Tuning a minibinder against a Flavihumifacter-type barrel protein, swap by swap

The target, an outer membrane protein beta-barrel domain-containing protein from Flavihumibacter (possibly one domain of it): MKKLLMLAGALCSCVALHAQTNFTRNAVYLEAGGNGLFGALNYEYQFSHKPGFGIRAGLGFYAEYGVHPTIPVAINYLVPLKNELQFLEAGLGLTPTLEFNRQSKDVITVDLVSYIVPSFGFRKHTRNNYMWRINFSPILNADPFLPWIGFSYGKRF

The starting design, a 94-residue minibinder: DIKELVKALVKLLQAVMDVQFKFMMKFLLRLLDDADDDDDDDGPSFMERFPRRLKRPSRNPKLRRKIRRFFRRMKRIMRRLFKAMEKAILEDLD

Backbone model:
């Protein structure tokens, strides 16, 4: 009984602290598509206690004629909408990729190719610090130019 | 009319997503097919060519089904999220 009351008190204190929250600056999220190319796990850091500039880095992959790891990096900017949990997001990313090219049965070469991936989209935060993003993130130096979309889901902390 | 422009842009983005998911699924499934087609071709006779030309069972039939199912489910989820995004942007314009 006493331990349950202490737990309830701690939970109430946590809820009260959350009622006066500043902008949470860290996020970890999974992305399908986007600047990680096919999929990625990203970490994002916002530089301020208000929505604005941030930086993102991750580990991802691309699968065309083999599996190619990617390291998506980007800067972004969040513009809050009238609903304080909703944002427009603009960003500019680079995606270094290790491409394994098969020359023959016994020879595989490794090339470093970097993709330029700007982004523009929509981002929503929940009161429990979950988040999702949808972005239009064309790959500018694909041959040909590749219109591309990313979807992210994750947790802020 | 800005509201009709937003609706049109969301439809365009959904069309891009549909093509993108087909593209991603195509290459992931091709990766599995390339692993299946890696046969030795060191000057075989006609008889040896017959085994090479016969399709072998896929090494990962369960994984291929999982990949197709994943993209089908993602497509449904993304359509719902595009509608939520559209609603949010239209409400912000009011």
């Amino acid at each position: 009984m006493k331990k349950l009351l202490m737990l309830a008190g701690a939970l109430c204190s946590c809820v009260a602290l959350h009622a006066q929250t500043n902008f949470t600056r860290n996020a970890v999220y999974l992305e399908a598509g986007g600047n990680g190319l096919f999929g990625a796990l990203n970490y994002e850091y916002q530089f301020s206690h208000k929505p604005g500039f941030g930086i993102r880095a991750g580990l991802g992959f691309y699968a065309e004629y083999g599996v190619h790891p990617t390291i998506p990096v980007a800067i972004n900017y969040l513009v809050p909408l009238k609903n304080e949990l909703q944002f427009l997001e603009a960003g500019l990313g680079l995606t270094p990729t290790l491409e394994f090219n098969r020359q023959s049965k016994d020879v595989i070469t490794v090339d470093l190719v970097s993709y330029i991936v700007p982004s523009f989209g929509f981002r929503k935060h929940t009161r429990n610090n979950y988040m999702w993003r949808i972005n239009f993130s064309p790959i500018l130096n694909a041959d040909p130019f590749l219109p591309w979309i990313g979807f992210s889901y994750g947790k802020r902390f | 009319d800005i509201k009709e422009l937003v609706k049109a842009l969301v439809k365009l983005l959904q069309a891009v997503m549909d093509v993108q998911f087909k593209f991603m699924m195509k290459f992931l499934l091709r990766l599995l097919d390339d692993a299946d087609d890696d046969d030795d071709d060191d000057g075989p006779s006609f008889m040896e060519r017959f085994p090479r030309r016969l399709k072998r069972p896929s090494r990962n039939p369960k994984l291929r089904r999982k990949i197709r199912r994943f993209f089908r489910r993602m497509k449904r989820i993304m359509r719902r999220l595009f509608k939520a995004m559209e609603k949010a942007i239209l409400e912000d314009l009011d």

The site is a largely hydrophobic stretch of beta strands and adjoining loops. Binder helix 1 lies across target F136, I149, W148 and F38 and reaches the loop around Y65. Helix 3 covers target F151, I134, W132 and F122, ending beside target L81 and K82. All structures and binding changes here are computed predictions, not laboratory observations.

Each trial makes swaps in the best binder so far, called the parent. Swapped residues always belong to the binder, and the residues they touch belong to the target.

Trial 1 makes D42Y, L81V, A84N and D92V. Loop residue D42 has no lasting contact. On helix 3, L81 touches target W132, I134 and F151, A84 touches W132, and D92 rests on target L81 and hydrogen bonds to K82. What's the verdict?

Result: Unfavourable, with much weaker predicted binding. V81 keeps the same partners, but N84 leaves W132, and both V92 and binder D94 go without hydrogen bonds to K82. The end of helix 3 probably loses an anchor.

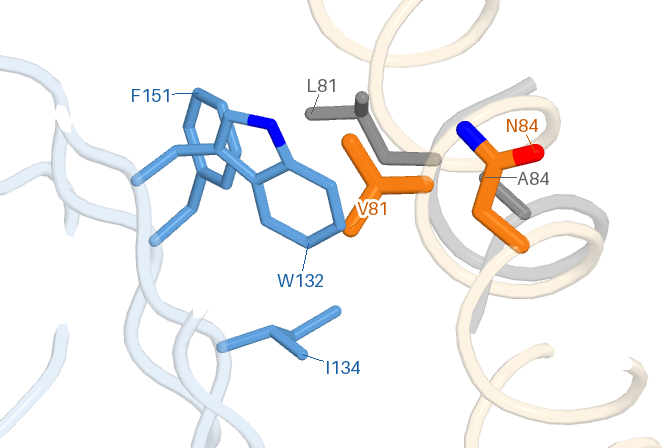
L81V and A84N beside target W132, I134 and F151, with old side chains gray, new ones orange and target residues blue. In every panel, a dashed line is a polar contact in that particular model; the discussion ignores those that don't recur across predictions.

Trial 2 pairs F27I with M78Q. On helix 1, F27 lies against target F38, E64 and Y65, while M78 on helix 3 covers I134 and F151. Would you expect these swaps to destabilise the complex?

Result: Yes, it is predicted to be far less stable. I27 trades Y65 for A63, and Q78 keeps only F151. An amide probably suits those greasy strands less than methionine does, though either swap could contribute.

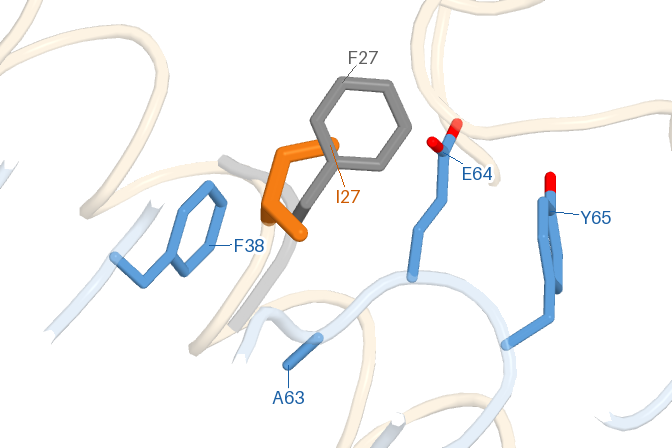
F27I beside target F38, A63, E64 and Y65.

Trial 3 combines M24V, L81M, F82V and D92L. M24 on helix 1 touches target F38 and W148. Binder L81 and F82 share target I134 and its neighbours, and D92 bonds to K82. Will the target be bound less tightly?

Result: Yes, less tightly, by prediction. The binder shifts, M81 loses I134, V82 exchanges I149 for F151, and the K82 hydrogen bonds disappear. Leucine's side chain cannot hydrogen bond, which may add to the cost of the repacking.

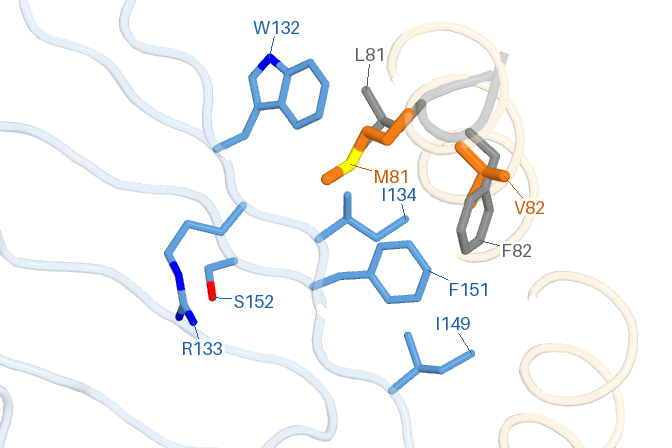
L81M and F82V beside target W132, I134, I149 and F151.

Trial 4 tries L28K and M78S. L28 on helix 1 leans on target F38, and M78 covers I134 and F151. Better binder, worse binder, or equivalent?

Result: A much worse binder is predicted. No reliable placement emerges, so the new contacts are unknown. A charged lysine and a small polar serine plausibly remove hydrophobic packing from both helices.

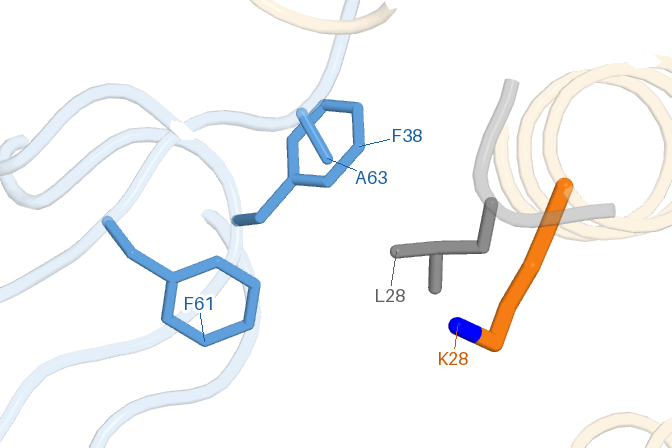
L28K, laid onto the parent's pose, beside target F38, F61 and A63.

Trial 5 makes L13T, R30N, D40E and L81I. On helix 1, L13 touches target F136 and I149, R30 grazes Y65, and D40 has no regular partner. Binder L81 meets W132, I134 and F151. Does the set help or hurt?

Result: It hurts predicted binding badly. The binder's position is too uncertain for contacts to be read. Threonine may be too short and polar for F136 and I149, but the blame cannot be assigned to one swap.

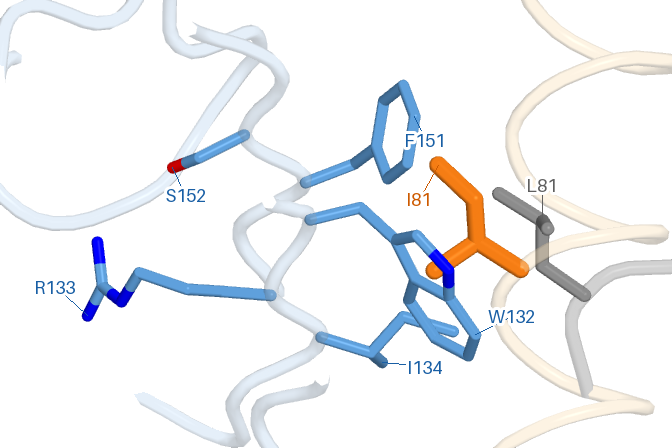
L81I, overlaid on the parent's pose, beside target W132, I134 and F151.

Trial 6 brings M17L and F27L to helix 1. M17 only brushes target I149, while F27 touches F38, E64 and Y65. What's the verdict on this pair?

Result: Unfavourable, with weaker modelled binding. L17 settles against I149, but L27 misses Y65 and the binder moves. Helix 1 gains contacts near its start, while binder F23 leaves F38 and binder L81 and A84 leave W132. The gains apparently fail to repay that lost packing against aromatic rings.

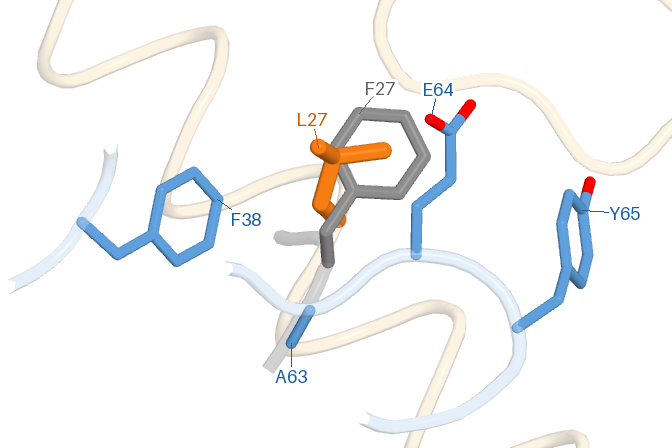
F27L beside target F38, A63, E64 and Y65.

Trial 7 pairs K55I with L81A. K55 sits in a loop with no lasting target contact, and binder L81 lies on W132, I134 and F151. Would you expect the complex to be destabilised?

Result: No, it is predicted to be stabilised, and both swaps pass into the new parent. A81 keeps leucine's partners, while I55 still has none. Binder L31 now reaches V67, I77 reaches F151, and M78 reaches I149. A small alanine may let the helix sit closer to the strands, although its effect is not separated from that of K55I.

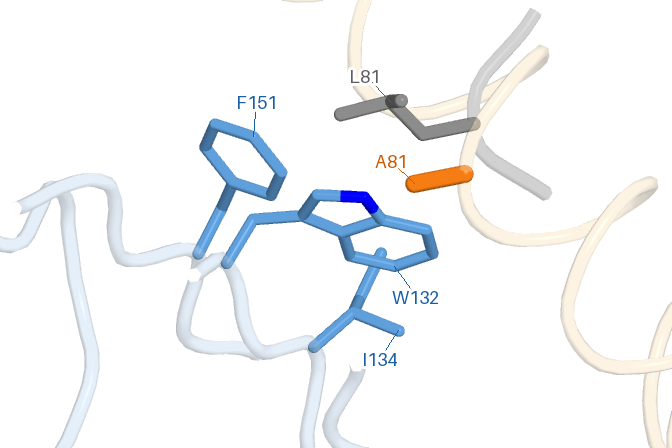
L81A beside target W132, I134 and F151.

Trial 8 makes Q20R, F23E, F82L and M85L. On helix 1, Q20 touches target W148 and hydrogen bonds to the I149 backbone, and F23 meets F38 and W148. On helix 3, F82 covers I134 and I149, and M85 touches F122. Will the target be bound less tightly?

Result: Yes, the prediction is for far looser binding, with no dependable arrangement of the complex. New charges against aromatic rings, and the possible loss of glutamine's hydrogen bond, are reasonable suspects.

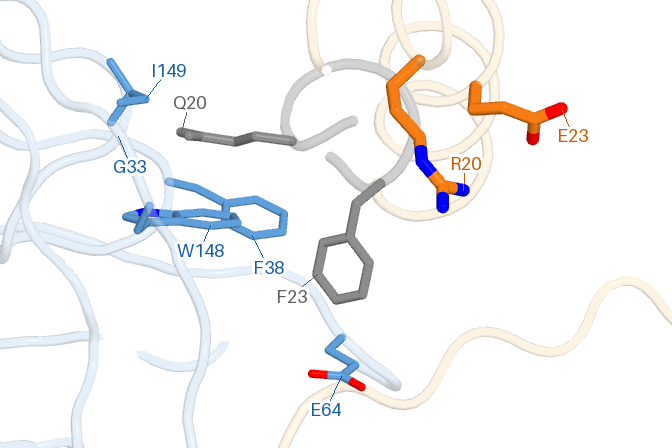
Q20R and F23E, laid onto the parent's pose, beside target F38, W148 and I149.

Trial 9 tries F27V and L28M. In this parent, F27 touches target E64 and Y65, and L28 touches F38. Is the variant better, worse, or equivalent?

Result: About equivalent in predicted binding, so the parent stays. V27 meets F38 and E64, M28 keeps F38, and binder L31 loses V67. Methionine seems a fair hydrophobic substitute at 28, and a ring at 27 appears dispensable here.

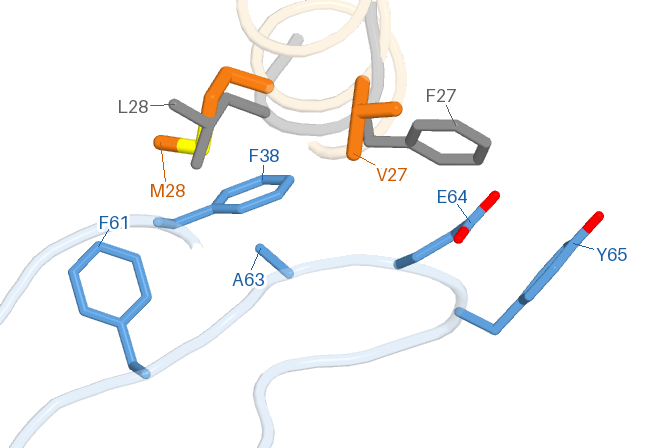
F27V and L28M beside target F38, F61, E64 and Y65.

Trial 10 combines V16L and M78K. V16 on helix 1 touches target P147 and I149, and M78 spans I134, I149 and F151. Do they help or hurt?

Result: They hurt computed binding. L16 adds F136, but K78 has no stable contact, the binder shifts, and its F82 loses I149. Burying a charge on these strands is probably costly, in keeping with the setbacks when glutamine or serine occupies 78.

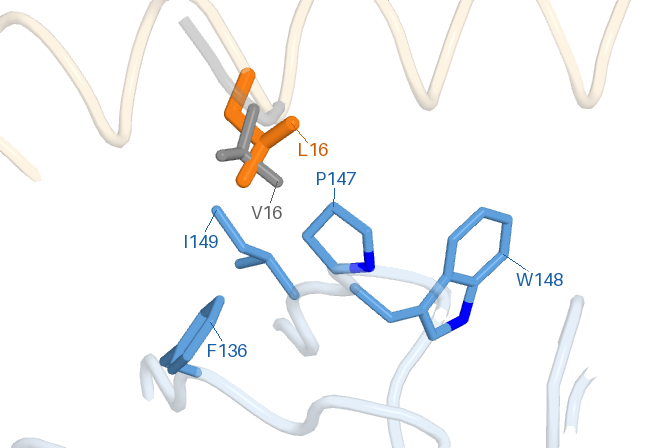
V16L beside target F136, P147, W148 and I149.

Trial 11 makes M24I, L31Y, I77A and A84L. On helix 1, M24 touches target F38 and W148, and L31 meets G66 and V67. On helix 3, I77 touches F151 and A84 touches W132. What's the verdict here?

Result: Unfavourable, with far weaker binding expected. I24 and L84 keep the old partners and Y31 adds A63, but A77 loses F151 and binder F27 loses Y65. These modest changes do not fully explain so large a drop.

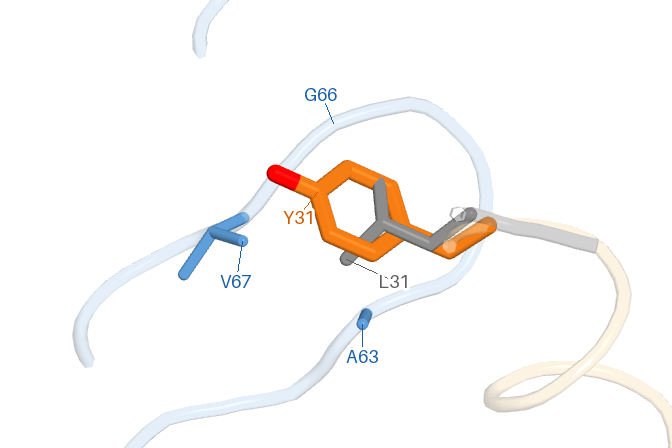
L31Y beside target A63, G66 and V67.

Trial 12 introduces F27Y, M74K, A84L and M85S. F27 touches target E64 and Y65. Along helix 3, M74 touches F151, A84 touches W132, and M85 touches F122. Would you expect this to destabilise the complex?

Result: Yes, the predicted destabilisation is large. Y27 adds F38, and L84 and S85 retain the old partners, but K74 comes away from F151. Replacing methionines with lysine and serine probably leaves the target's rings poorly covered.

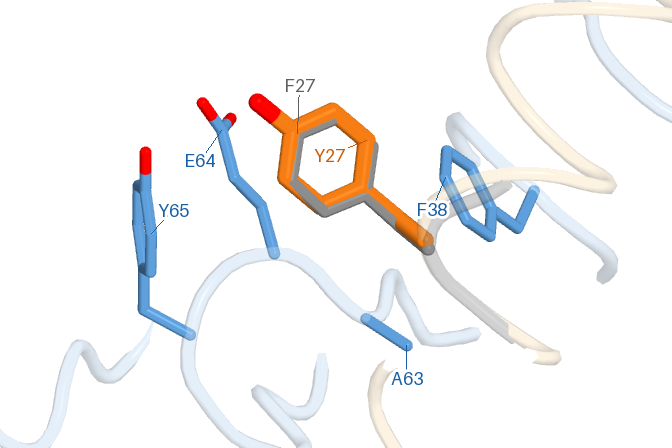
F27Y beside target F38, A63, E64 and Y65.

Trial 13 makes F27H, G43L, E48D and A84E. F27 lies against target E64 and Y65, and A84 against W132. Neither G43, in a loop, nor E48, on helix 2, has a regular partner. Will the target be bound less tightly?

Result: No, it is predicted to be bound more tightly, and this variant becomes the parent with all four swaps. E84 keeps W132 and forms a salt bridge with target K124. H27 touches F38 and E64, while L43 and D48 stay out of the interface. Glutamate can lay its carbon stem on the ring and offer its charge to lysine, a plausible but unisolated source of the gain.

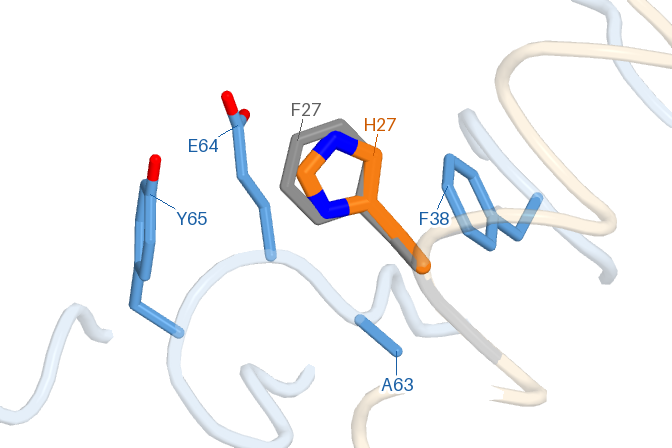
F27H beside target F38, A63, E64 and Y65.

Trial 14 pairs E84Q with A88K. E84 touches target W132 and pairs with K124, while A88, a helical turn along, touches F122. Better binder, worse binder, or equivalent?

Result: A worse binder, as modelled. Q84 keeps W132 but loses K124, K88 adds Q86, and binder D92 loses a backbone hydrogen bond to K82. This supports a role for the salt bridge, though a new positive charge near K124 could also matter.

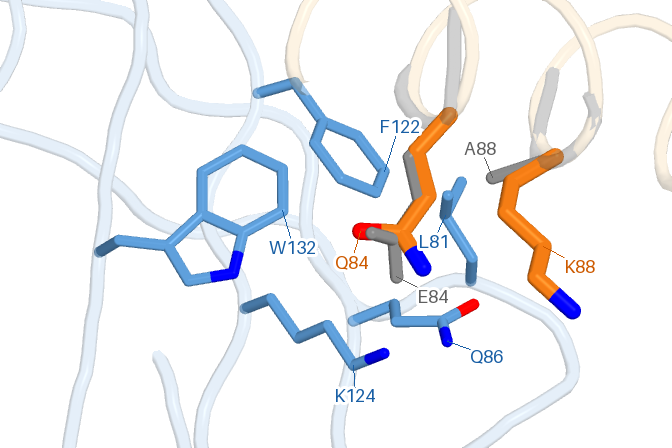
A88K and E84Q beside target Q86, F122, K124 and W132.

Trial 15 tries V16Y, A81L, A88L and D92W. V16 touches target P147 and I149, A81 faces W132, I134 and F151, A88 meets F122, and D92 bonds to K82. Does this set help or hurt?

Result: It hurts predicted binding. Y16 hydrogen bonds to the P147 backbone and L88 adds Q86 and K124, but binder L81 keeps only W132, and W92 lacks aspartate's bonds to K82. Binder L13 also loses F136, L28 loses F38, and M78 loses I149. The added bulk may prop parts of the helices away from the strands.

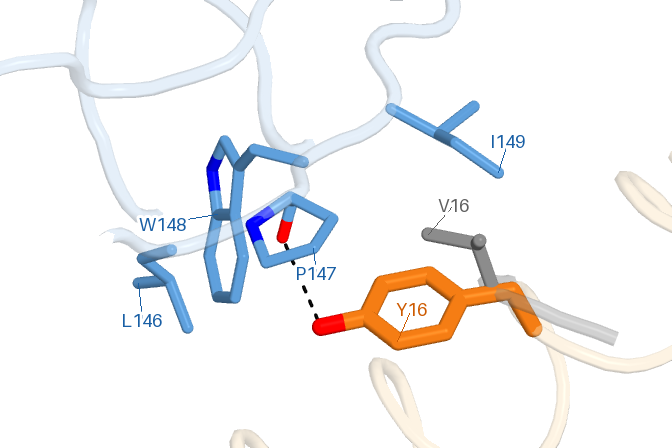
V16Y beside target L146, P147, W148 and I149.

Trial 16 makes V16D, H27D, M74Q and D92P. V16 touches target P147 and I149, H27 meets F38 and E64, M74 covers F151, and D92 holds target L81 and K82. What's the verdict?

Result: Unfavourable, with much weaker computed binding. D16 puts a charge against the same nonpolar partners, D27 loses E64, and Q74 only skims F151. P92 loses its hold, and binder D94 no longer bonds to K82. Charge burial, repulsion from E64 and proline's disruption of the helix may all contribute.

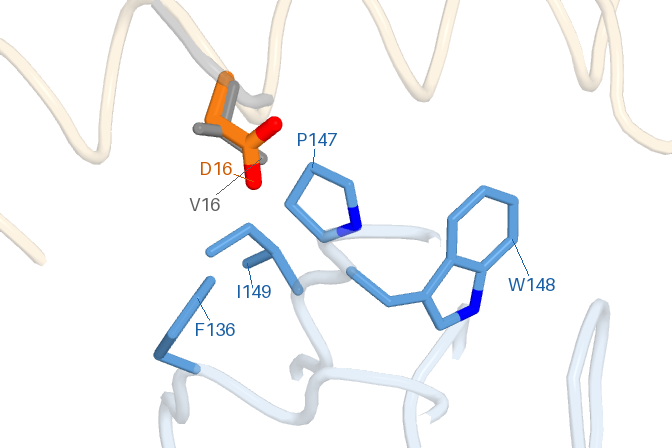
V16D beside target F136, P147, W148 and I149.

The best design is that of trial 13, predicted to bind far better than the start. It carries K55I and L81A from trial 7, plus F27H, G43L, E48D and A84E.

Its sequence: DIKELVKALVKLLQAVMDVQFKFMMKHLLRLLDDADDDDDDDLPSFMDRFPRRLIRPSRNPKLRRKIRRFFRRMKRIMRRAFKEMEKAILEDLD

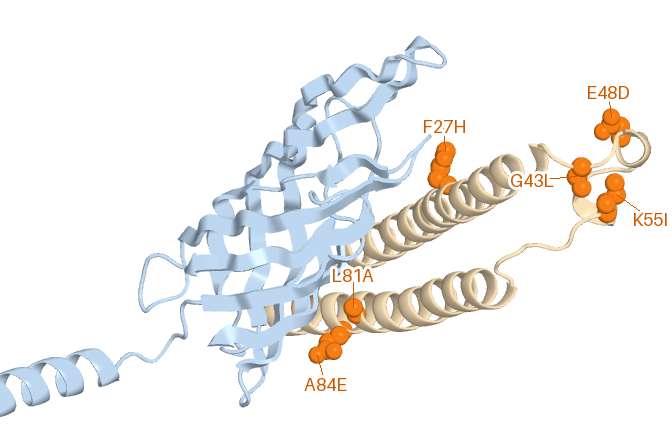
The whole final complex, with the target pale blue, the binder pale orange and side chains that differ from the start shown as orange spheres.

What does this target want? Every trial changes several residues, so preferences at single positions remain inferences. On binder helix 1, the predictions favor hydrophobic side chains at 13 and 16 against target F136, P147 and I149, at 23, 24 and 28 around F38 and W148, and at 31 beside V67. Binder Q20 adds a hydrogen bond to the I149 backbone. Position 27 looks more flexible, with histidine in the best design and valine tolerated.

On helix 3, they favor substantial nonpolar side chains at 74, 77, 78, 82 and 85 over target F151, I134, I149 and F122, with small alanines at 81 and 88. Acidic residues fit where they have a partner: binder E84 with target K124, and D92, backed by the D94 backbone, with target K82. The predictions argue against polar or charged swaps in the hydrophobic face, especially at 74 and 78, against extra bulk at 81 and 88, and against giving up the hydrogen bonds to K82.